# Designing a minibinder against N-carbamoylputrescine amidase (aliphatic amidase AmiE)

The target is N-carbamoylputrescine amidase, also annotated as aliphatic amidase AmiE; the sequence may be one domain of it.

Target sequence: MKNLSISFLHLAPITSDIAHNRKLVEQGVKVAAQQGAHWVITPELCIPGYLFMEAIGTDWILPQPDPWMNSFLGLVKEHSLTVFLSHPERDLATDKLYNTVFVINAEGEIIGKHRKVKALGGAESWSTSGWKINPIECDGIKTGILICADGYKNEIAQVFKDKGAQLLVSPVSWGPGHCGPDGEWEARSADTGLPMMVCNRSGKEEGELDYTLAESVVAQNGKRILEATSDRSVVLSFDWDVDSMSMISTEFERTYL

Starting binder, the first parent sequence: RKVYDMDKAEEMSTKELLMAMFDYLQDIVDLVPPKDKPEYNRLAWAIERMNWDPNPDRKDLISVARKLNKLKKKLEKEHEERQR

Predicted complex (target, then binder):
Amino acid sequence: MKNLSISFLHLAPITSDIAHNRKLVEQGVKVAAQQGAHWVITPELCIPGYLFMEAIGTDWILPQPDPWMNSFLGLVKEHSLTVFLSHPERDLATDKLYNTVFVINAEGEIIGKHRKVKALGGAESWSTSGWKINPIECDGIKTGILICADGYKNEIAQVFKDKGAQLLVSPVSWGPGHCGPDGEWEARSADTGLPMMVCNRSGKEEGELDYTLAESVVAQNGKRILEATSDRSVVLSFDWDVDSMSMISTEFERTYL
Amino acid sequence: RKVYDMDKAEEMSTKELLMAMFDYLQDIVDLVPPKDKPEYNRLAWAIERMNWDPNPDRKDLISVARKLNKLKKKLEKEHEERQR
């Protein structure tokens, strides 16, 4: 039995307060490391918040790695973690912006990234839709990444499955609303036969966007195995059996920040 | 998979309207030229805010749905013309 300790950083970022949110992510990573995590997953757009564009624009979005990312790679290496970090990026060749999840290994190296495919307008009007759908090998596990709306329908998840993904990781900013979440994560786990690990967030952002009831979830075979909400930043930890691809834990271990 | 007919927006529930509007946004996102991006983004923003609002105004929902339907028809027609 091979135990993989996984922590979700179910954070409450402050809209547009990049300096605060960077410290919050660093704190979450350190807490997860102290608890023996191997993998740390962050929620979608944890650095700027979801509704950042109207307040601070997009000029701050740099090619990655930028100076903060370089220091963060060092922190990840120091603790020998695998980290799924949600961070916007500027494409150096095209000057286009993307909603991206970077995968950082225990050596402090960016080993891959996934650009959100379902980048719709509105609050996400700054972002260009990604088109590459490739699993990333993380500690010997082919991992598919679904960023929020990427998991709404099966088409993207199915491509990951067809390309040999063994596990789906989903950083999200997905509060309750008329259009869900309403079983989509369970459905993706049933459709693909893959476990789906959803790192959501807490906090409130302007315009009635309330994540205090937003759920972080582990789903498998069409069922929620673990779920949690929080009204403040929390590290949610569990143990996963890599040999059987099944849950060891019976609940999230919660550590408030 | 349910296919929504936005010509019948007045007969649809709040959830049905919002689901249809998200589907329409996805259907046309790659068809939006620079000149139409401001309108597309304004509609997308309104749709997101109404999705989060527990009690969105019914007239606003229908107004946004109709504007999005009109934009979708316009962009699809322009796309077909570019394929000649």

No binding was measured for anything described here: the structures and the outcomes alike are computed predictions.

## Step 1: A44I

The substitution A44I, on the binder's second helix, was predicted to underperform the parent sequence by a wide margin. Ala44 had packed against the target's Gly121. Ile44 packed on Gly122 instead, and the whole binder shifted on the surface. In that shift, binder Asp23 lost its salt bridge with the target's Lys153, and binder Trp45 exchanged Gly122 and Ala123 for Glu54. A plausible reason is size: the bulkier side chain may not have fitted beside Gly121 without displacing the helix. The parent sequence kept Ala44.

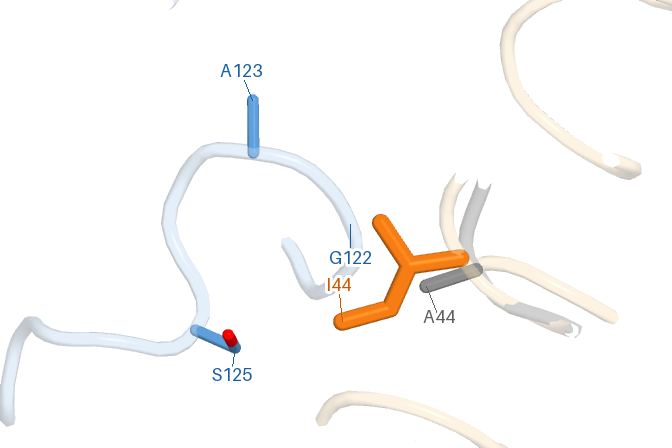
A44I close-up, with the old binder laid onto the new pose: old side chain gray, new one orange, and target residues Gly122, Ala123 and Ser125 blue. These views use one predicted model apiece and draw its polar contacts as dashes; the discussion ignores those that don't recur across predictions.

## Step 2: K15E

For K15E, on the first helix, predicted binding to the target was much lower. Lys15 had formed a salt bridge with the target's Asp182, a pairing of opposite charges. Glutamate reverses the charge on the binder's side, so the likely result was repulsion where there had been attraction. The model did not settle on a reliable placement for this variant, so its new contacts cannot be described. Lys15 stayed in the parent sequence.

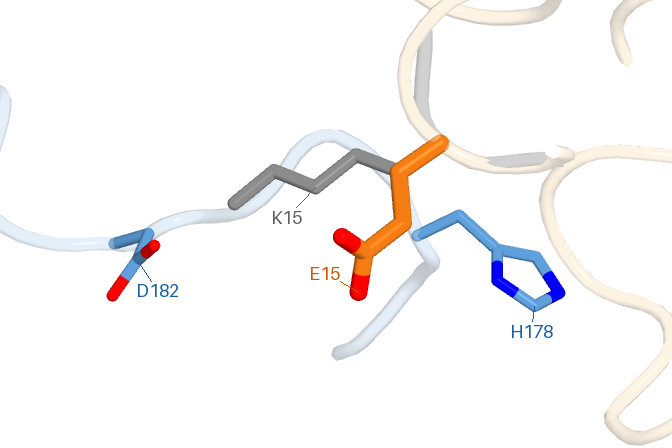
K15E close-up, with the variant laid onto the earlier design's pose, near target residues His178 and Asp182.

## Step 3: F22H and A44Y

Against the target, the form carrying F22H on the first helix and A44Y on the second was predicted to perform worse than the parent sequence. His22 still packed on the target's Cys179, as Phe22 had. Tyr44 reached more of the target than Ala44 did, touching Leu120, Gly121 and Gly122 and hydrogen-bonding to the backbone of Gly121. Elsewhere, binder Glu48 lost its hydrogen bonds to Tyr50 and to the backbone of Ala123, and binder Gln26 lost its packing on Leu120. Those losses may have outweighed the gains, but the two substitutions were made together and cannot be judged separately. Neither was carried forward.

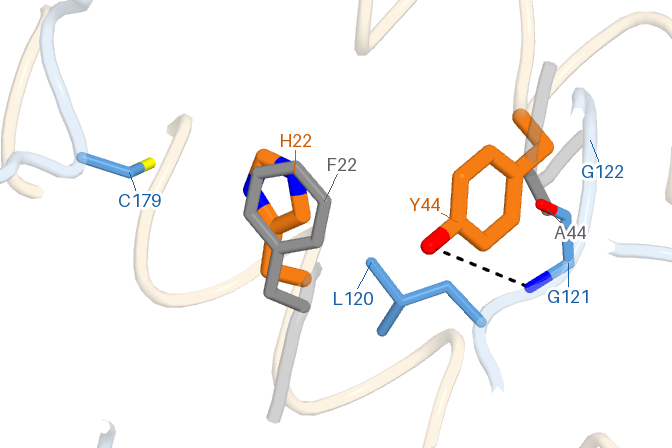
A44Y and F22H close-up, with target residues Leu120, Gly121, Gly122 and Cys179.

## Step 4: A44V

The A44V change was predicted to be roughly neutral for binding. Val44 kept the packing on the target's Gly121 that Ala44 had made and added Gly122. The hydrogen bond from binder Glu48 to the target's Tyr50 disappeared. Valine is only modestly larger than alanine, which probably explains why the site could take it. With no clear gain, the parent sequence retained Ala44.

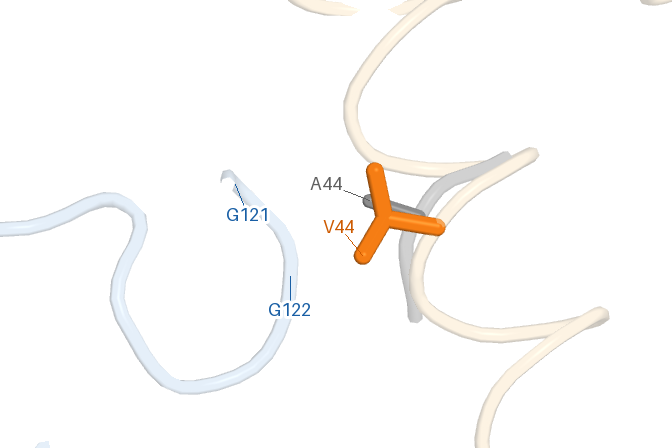
A44V close-up, with target residues Gly121 and Gly122.

## Step 5: A44L

The substitution A44L was predicted to fall far short of the parent sequence. Leu44 packed on the target's Gly122 and gave up Gly121, just as Ile44 had. Binder Asp23 again lost its salt bridge with Lys153, and binder Glu48 lost its hydrogen bond to Tyr50, although it also moved away from the like charge of the target's Glu124. Leucine and isoleucine are the same size, one carbon larger than valine, so the limit for an aliphatic side chain here seems to lie between them. Ala44 remained.

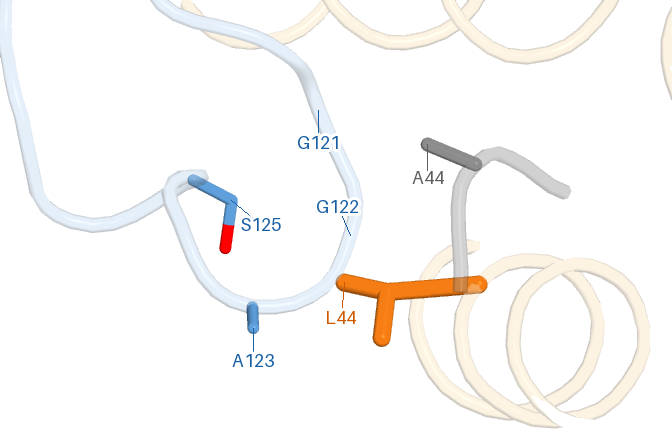
A44L close-up, with target residues Gly121, Gly122, Ala123 and Ser125.

## Step 6: M19Y and E48Q

For M19Y on the first helix together with E48Q on the second, predicted binding to the target was higher. Met19 had packed only on the target's Cys179. Tyr19 kept that contact, added Tyr152, and formed hydrogen bonds to Glu184 and to the backbone of Gly180. Gln48 preserved Glu48's hydrogen bonds to Tyr50 and to the backbone of Ala123, but no longer placed a negative charge near the target's Glu124. Both changes look chemically sensible, yet the pair was tested only as a pair, so neither can claim the gain. Both entered the new parent sequence.

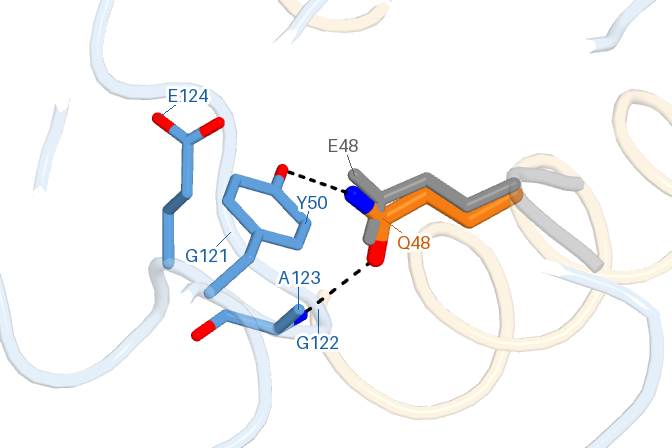
E48Q close-up, with target residues Tyr50, Gly121, Gly122, Ala123 and Glu124.

## Step 7: K15M and F22E

Against the target, the form with K15M and F22E, both on the first helix, was predicted to perform much worse than the parent sequence. Lys15 had held its salt bridge with Asp182, which uncharged methionine cannot form. Phe22 had packed on Cys179, and glutamate puts a charge where a greasy ring had been. Either loss could plausibly matter, but the step does not separate them. Once more no dependable placement emerged, so there are no new contacts to compare. Lys15 and Phe22 were retained.

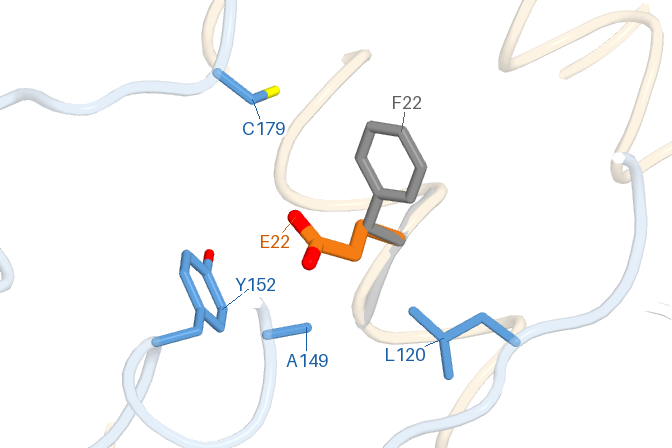
F22E close-up, with the variant laid onto the earlier design's pose, near target residues Leu120, Ala149, Tyr152 and Cys179.

## Step 8: Q48M

The Q48M change, on the second helix, was predicted to leave binding about where it was. Gln48 had hydrogen-bonded to the target's Tyr50 and to the backbone of Ala123. Met48 gave up both bonds and packed on Leu120, Gly122 and Ala123 instead. Binder Tyr19 also lost its hydrogen bond to the backbone of Gly180, and binder Trp45 lost its packing on Glu54. The new hydrophobic contact may have compensated for the missing polar ones. The parent sequence kept Gln48.

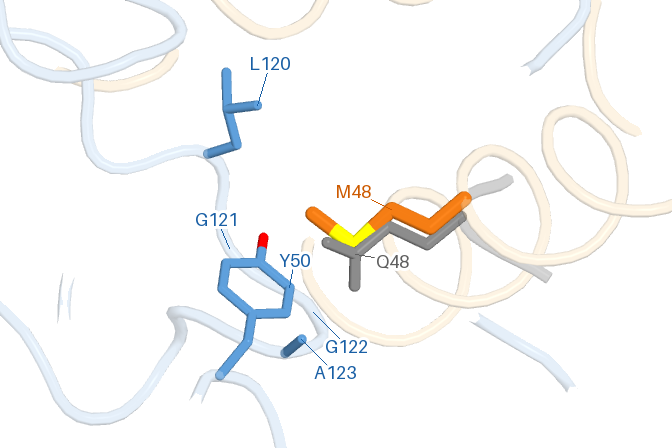
Q48M close-up, with target residues Tyr50, Leu120, Gly121, Gly122 and Ala123.

## Step 9: R1N

The substitution R1N, in the loop at the binder's start, was predicted to match the parent sequence closely. Arg1 had made no lasting contact with the target, and neither did Asn1. The one recorded difference lay elsewhere: binder Tyr19 lost its hydrogen bond to the backbone of Gly180. A residue that does not engage the target would be expected to have little influence. Arg1 stayed.

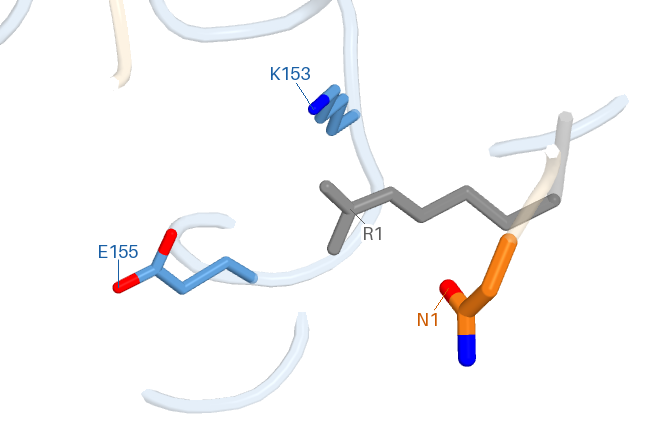
R1N close-up, with target residues Lys153 and Glu155.

## Step 10: L25Q

For L25Q, on the first helix, predicted binding to the target was higher. Leu25 had made only slight contact with the target's Leu120, whereas the Gln25 side chain hydrogen-bonded to that residue's backbone. Binder Phe22 changed neighbors too, leaving Cys179 for Leu120, Ala149 and Tyr152, while binder Trp45 lost its contact with Glu54. As a lone substitution, L25Q can be credited with the gain, probably because a polar side chain could use a backbone group that leucine could not. Gln25 joined the parent sequence.

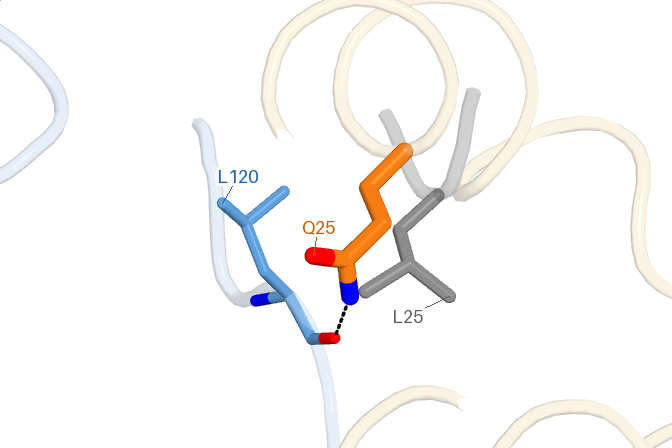
L25Q close-up, with target residue Leu120.

## Step 11: L18Y and Y40N

Against the target, the form with L18Y on the first helix and Y40N on the second was predicted to perform on a par with the parent sequence. Tyr18 kept Leu18's packing on His178 and added Cys179. Asn40 retained only a faint contact with Leu120, where Tyr40 had packed and hydrogen-bonded to the backbone. Binder Gln25 exchanged its hydrogen bond to the Leu120 backbone for packing on the same residue, and binder Asp30 lost its hydrogen bond to Ser129. A gain at one position may have hidden a loss at the other. Neither substitution was adopted.

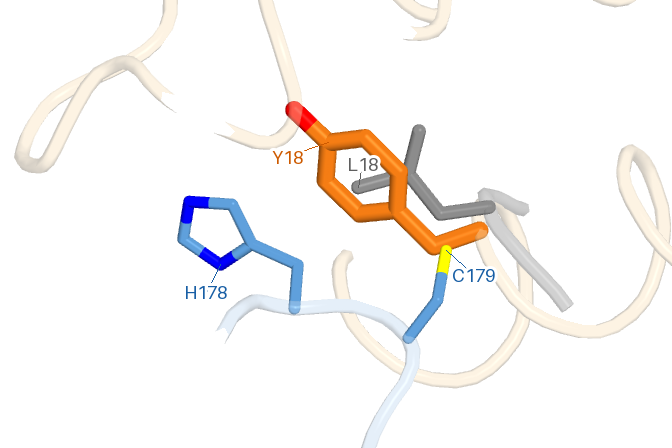
L18Y close-up, with target residues His178 and Cys179.

## Step 12: D23Q and W45H

The combined change of D23Q on the first helix and W45H on the second was predicted to hurt binding. Asp23 had packed on and formed a salt bridge with the target's Lys153; neutral Gln23 scarcely met it. Trp45 had packed on Gly122 and Ala123, while the smaller His45 held only Gly122, adding a hydrogen bond to its backbone. The lost charge pairing and the reduced packing are both reasonable suspects, and this pair cannot choose between them. Asp23 and Trp45 remained.

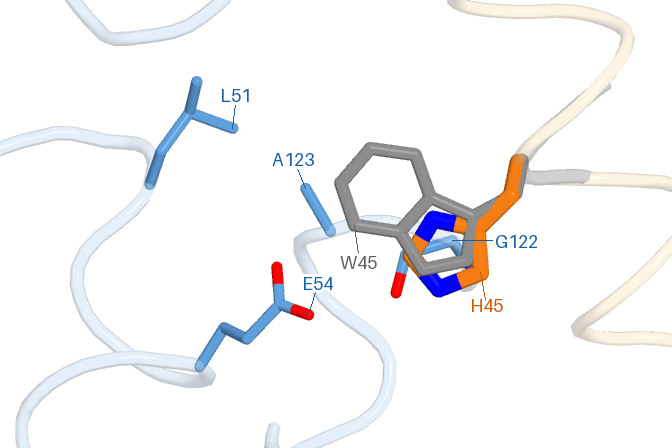
W45H close-up, with target residues Leu51, Glu54, Gly122 and Ala123.

## Step 13: N51L

The substitution N51L, on the second helix, was predicted to trail the parent sequence by a large margin. The Asn51 side chain had hydrogen-bonded to the backbone of the target's His178 and Cys179, its own backbone had bonded with that of His178, and it had packed on Gly177 and Cys179. Leu51 kept only the packing on Cys179. The likeliest reason is polarity, since leucine's side chain cannot form hydrogen bonds. Asn51 was kept.

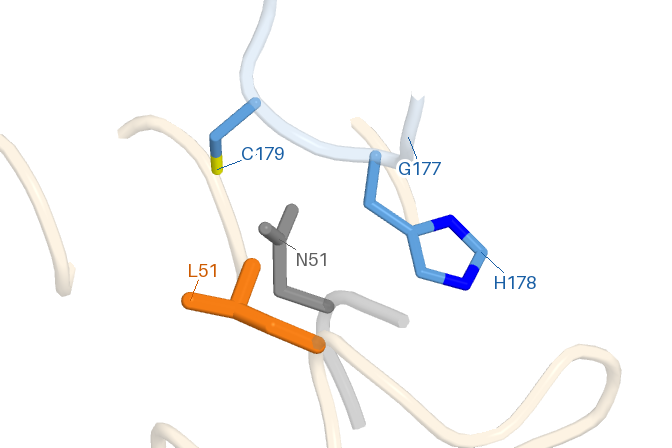
N51L close-up, with target residues Gly177, His178 and Cys179.

## Step 14: V29W and W45R

For V29W on the first helix with W45R on the second, predicted binding to the target was lower. Trp29 spread from Leu120, which Val29 had touched, onto Ala119, Gly121 and Ser125 as well. Arg45 formed salt bridges with Glu54 and Glu208 but lost Trp45's packing on Gly122. Elsewhere, binder Ala44 left Gly121, and binder Gln48 lost its hydrogen bond to Tyr50. The new contacts look attractive, so the listed contacts do not clearly explain the decline, nor which substitution caused it. Val29 and Trp45 stayed.

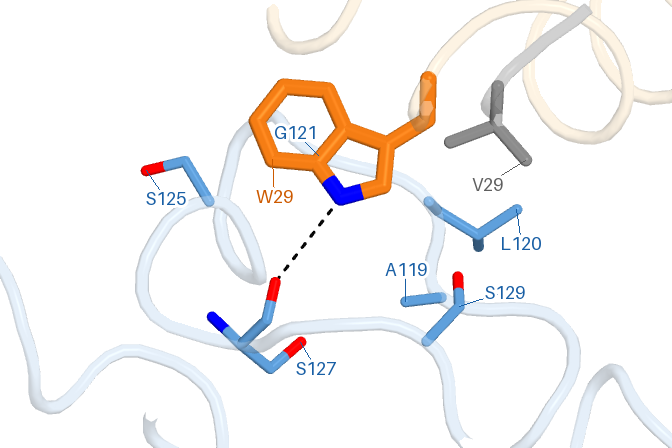
V29W close-up, with target residues Ala119, Leu120, Gly121, Ser125, Ser127 and Ser129.

## Step 15: R1F and N51F

Against the target, the form with R1F in the opening loop and N51F on the second helix was predicted to perform far worse than the parent sequence. Arg1 had sat near the like charge of Lys153; Phe1 made only a passing contact with Glu155. Phe51 packed on His178 and Cys179 but lost all the hydrogen bonds of Asn51. The pattern resembles that of N51L, which suggests that nonpolar bulk does not replace asparagine's bonding here, though R1F may have contributed. The parent sequence was unchanged.

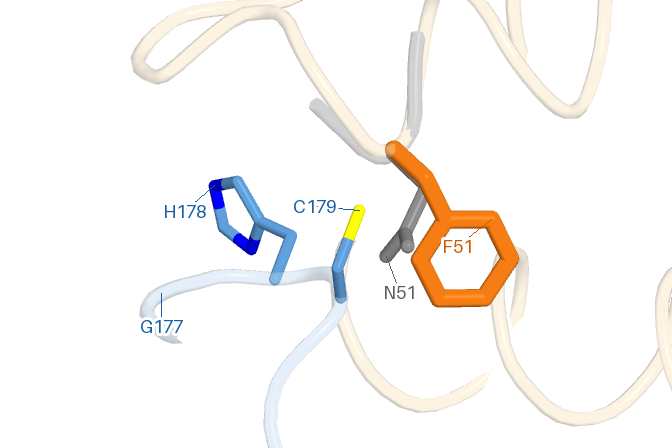
N51F close-up, with target residues Gly177, His178 and Cys179.

## Step 16: Q26W

The Q26W change, on the first helix, was predicted to help binding. Gln26 had packed on the target's Lys118, Leu120 and Tyr152, with its backbone hydrogen-bonded to Lys118. Trp26 kept that backbone bond, gave up Leu120, and packed across Lys118, Asp150, Tyr152, Lys153 and Ile156, with a further hydrogen bond to Glu155. The large aromatic side chain probably covered more of this surface than glutamine could. Trp26 was carried into the parent sequence.

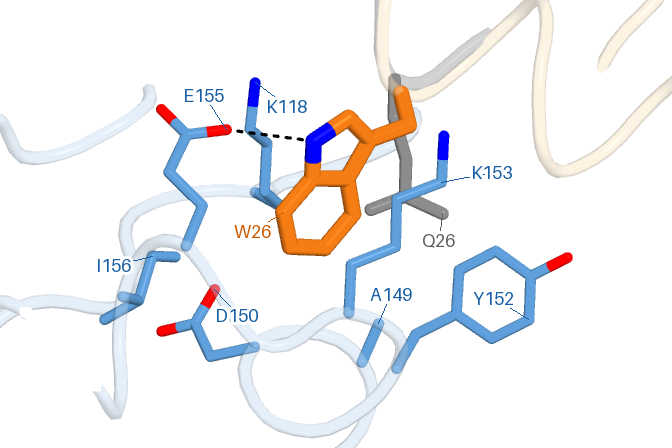
Q26W close-up, with target residues Lys118, Ala149, Asp150, Tyr152, Lys153, Glu155 and Ile156.

## Step 17: W45Y

The substitution W45Y, on the second helix, was predicted to do about as well as the parent sequence. Tyr45 kept the packing on Gly122 but lost Trp45's contact with Ala123 and its hydrogen bond to the Gly122 backbone. Binder Trp26 rearranged, exchanging its hydrogen bond to Glu155 for one to the backbone of Ala149. Tyrosine is still a large aromatic residue, which may be why little changed. Trp45 was retained.

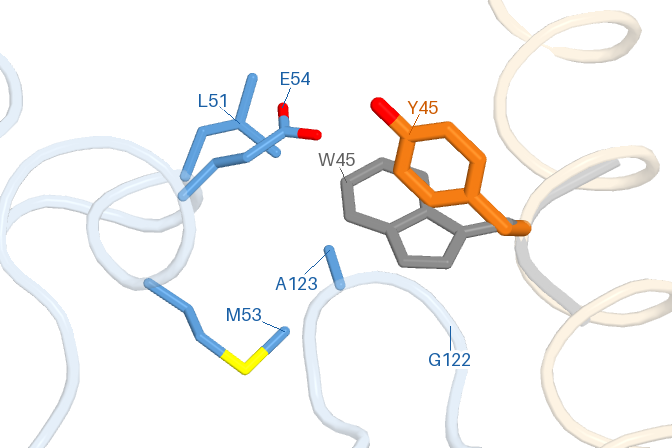
W45Y close-up, with target residues Leu51, Met53, Glu54, Gly122 and Ala123.

## The resulting design

The overall best design carries M19Y, E48Q, L25Q and Q26W, and is predicted to bind far better than the starting binder.

Final binder sequence: RKVYDMDKAEEMSTKELLYAMFDYQWDIVDLVPPKDKPEYNRLAWAIQRMNWDPNPDRKDLISVARKLNKLKKKLEKEHEERQR

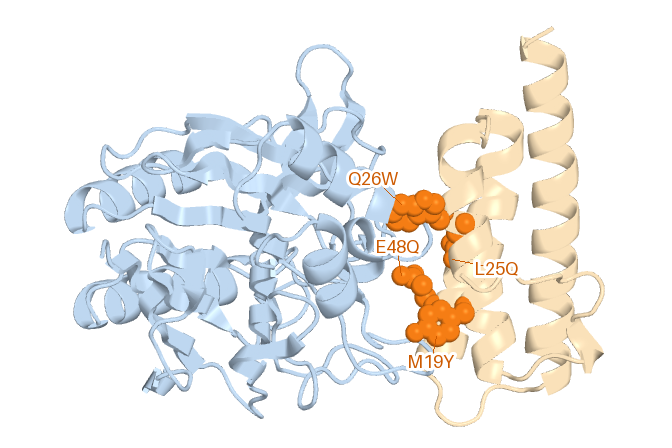
The whole final complex, with the target pale blue, the binder pale orange, and the side chains that differ from the start shown as orange spheres.

## What this target wants from a binder

The predictions favor a first helix that combines charge, polarity and aromatic surface. Position 15 should hold a lysine facing the target's Asp182: reversing its charge was costly alone, and removing it was costly alongside F22E. Position 22 appears to suit a phenylalanine, although its replacements were only tried in pairs. Glutamine at 25 and tryptophan at 26 each helped alone, the first by bonding to the Leu120 backbone, the second by covering the surface around Tyr152 and Lys153. Tyrosine at 19 is promising but was never separated from E48Q. Aspartate at 23 pairs sensibly with Lys153, though its loss was tested only with W45H.

On the second helix, position 51 calls for asparagine, whose hydrogen bonds to the backbone of His178 and Cys179 were not replaced by leucine or, in a pair, by phenylalanine. Position 44 needs a small side chain: alanine and valine served equally, while leucine and isoleucine were strongly disfavored. Position 45 accepts tryptophan or tyrosine; histidine and arginine appeared only in weaker pairs. Position 48 tolerates glutamine or methionine, and a neutral residue avoids crowding Glu124 with like charge.

Above all, the predictions advise against reversing the charge facing Asp182, forcing aliphatic bulk against Gly121, or trading the bonds of Asn51 for greasy contact.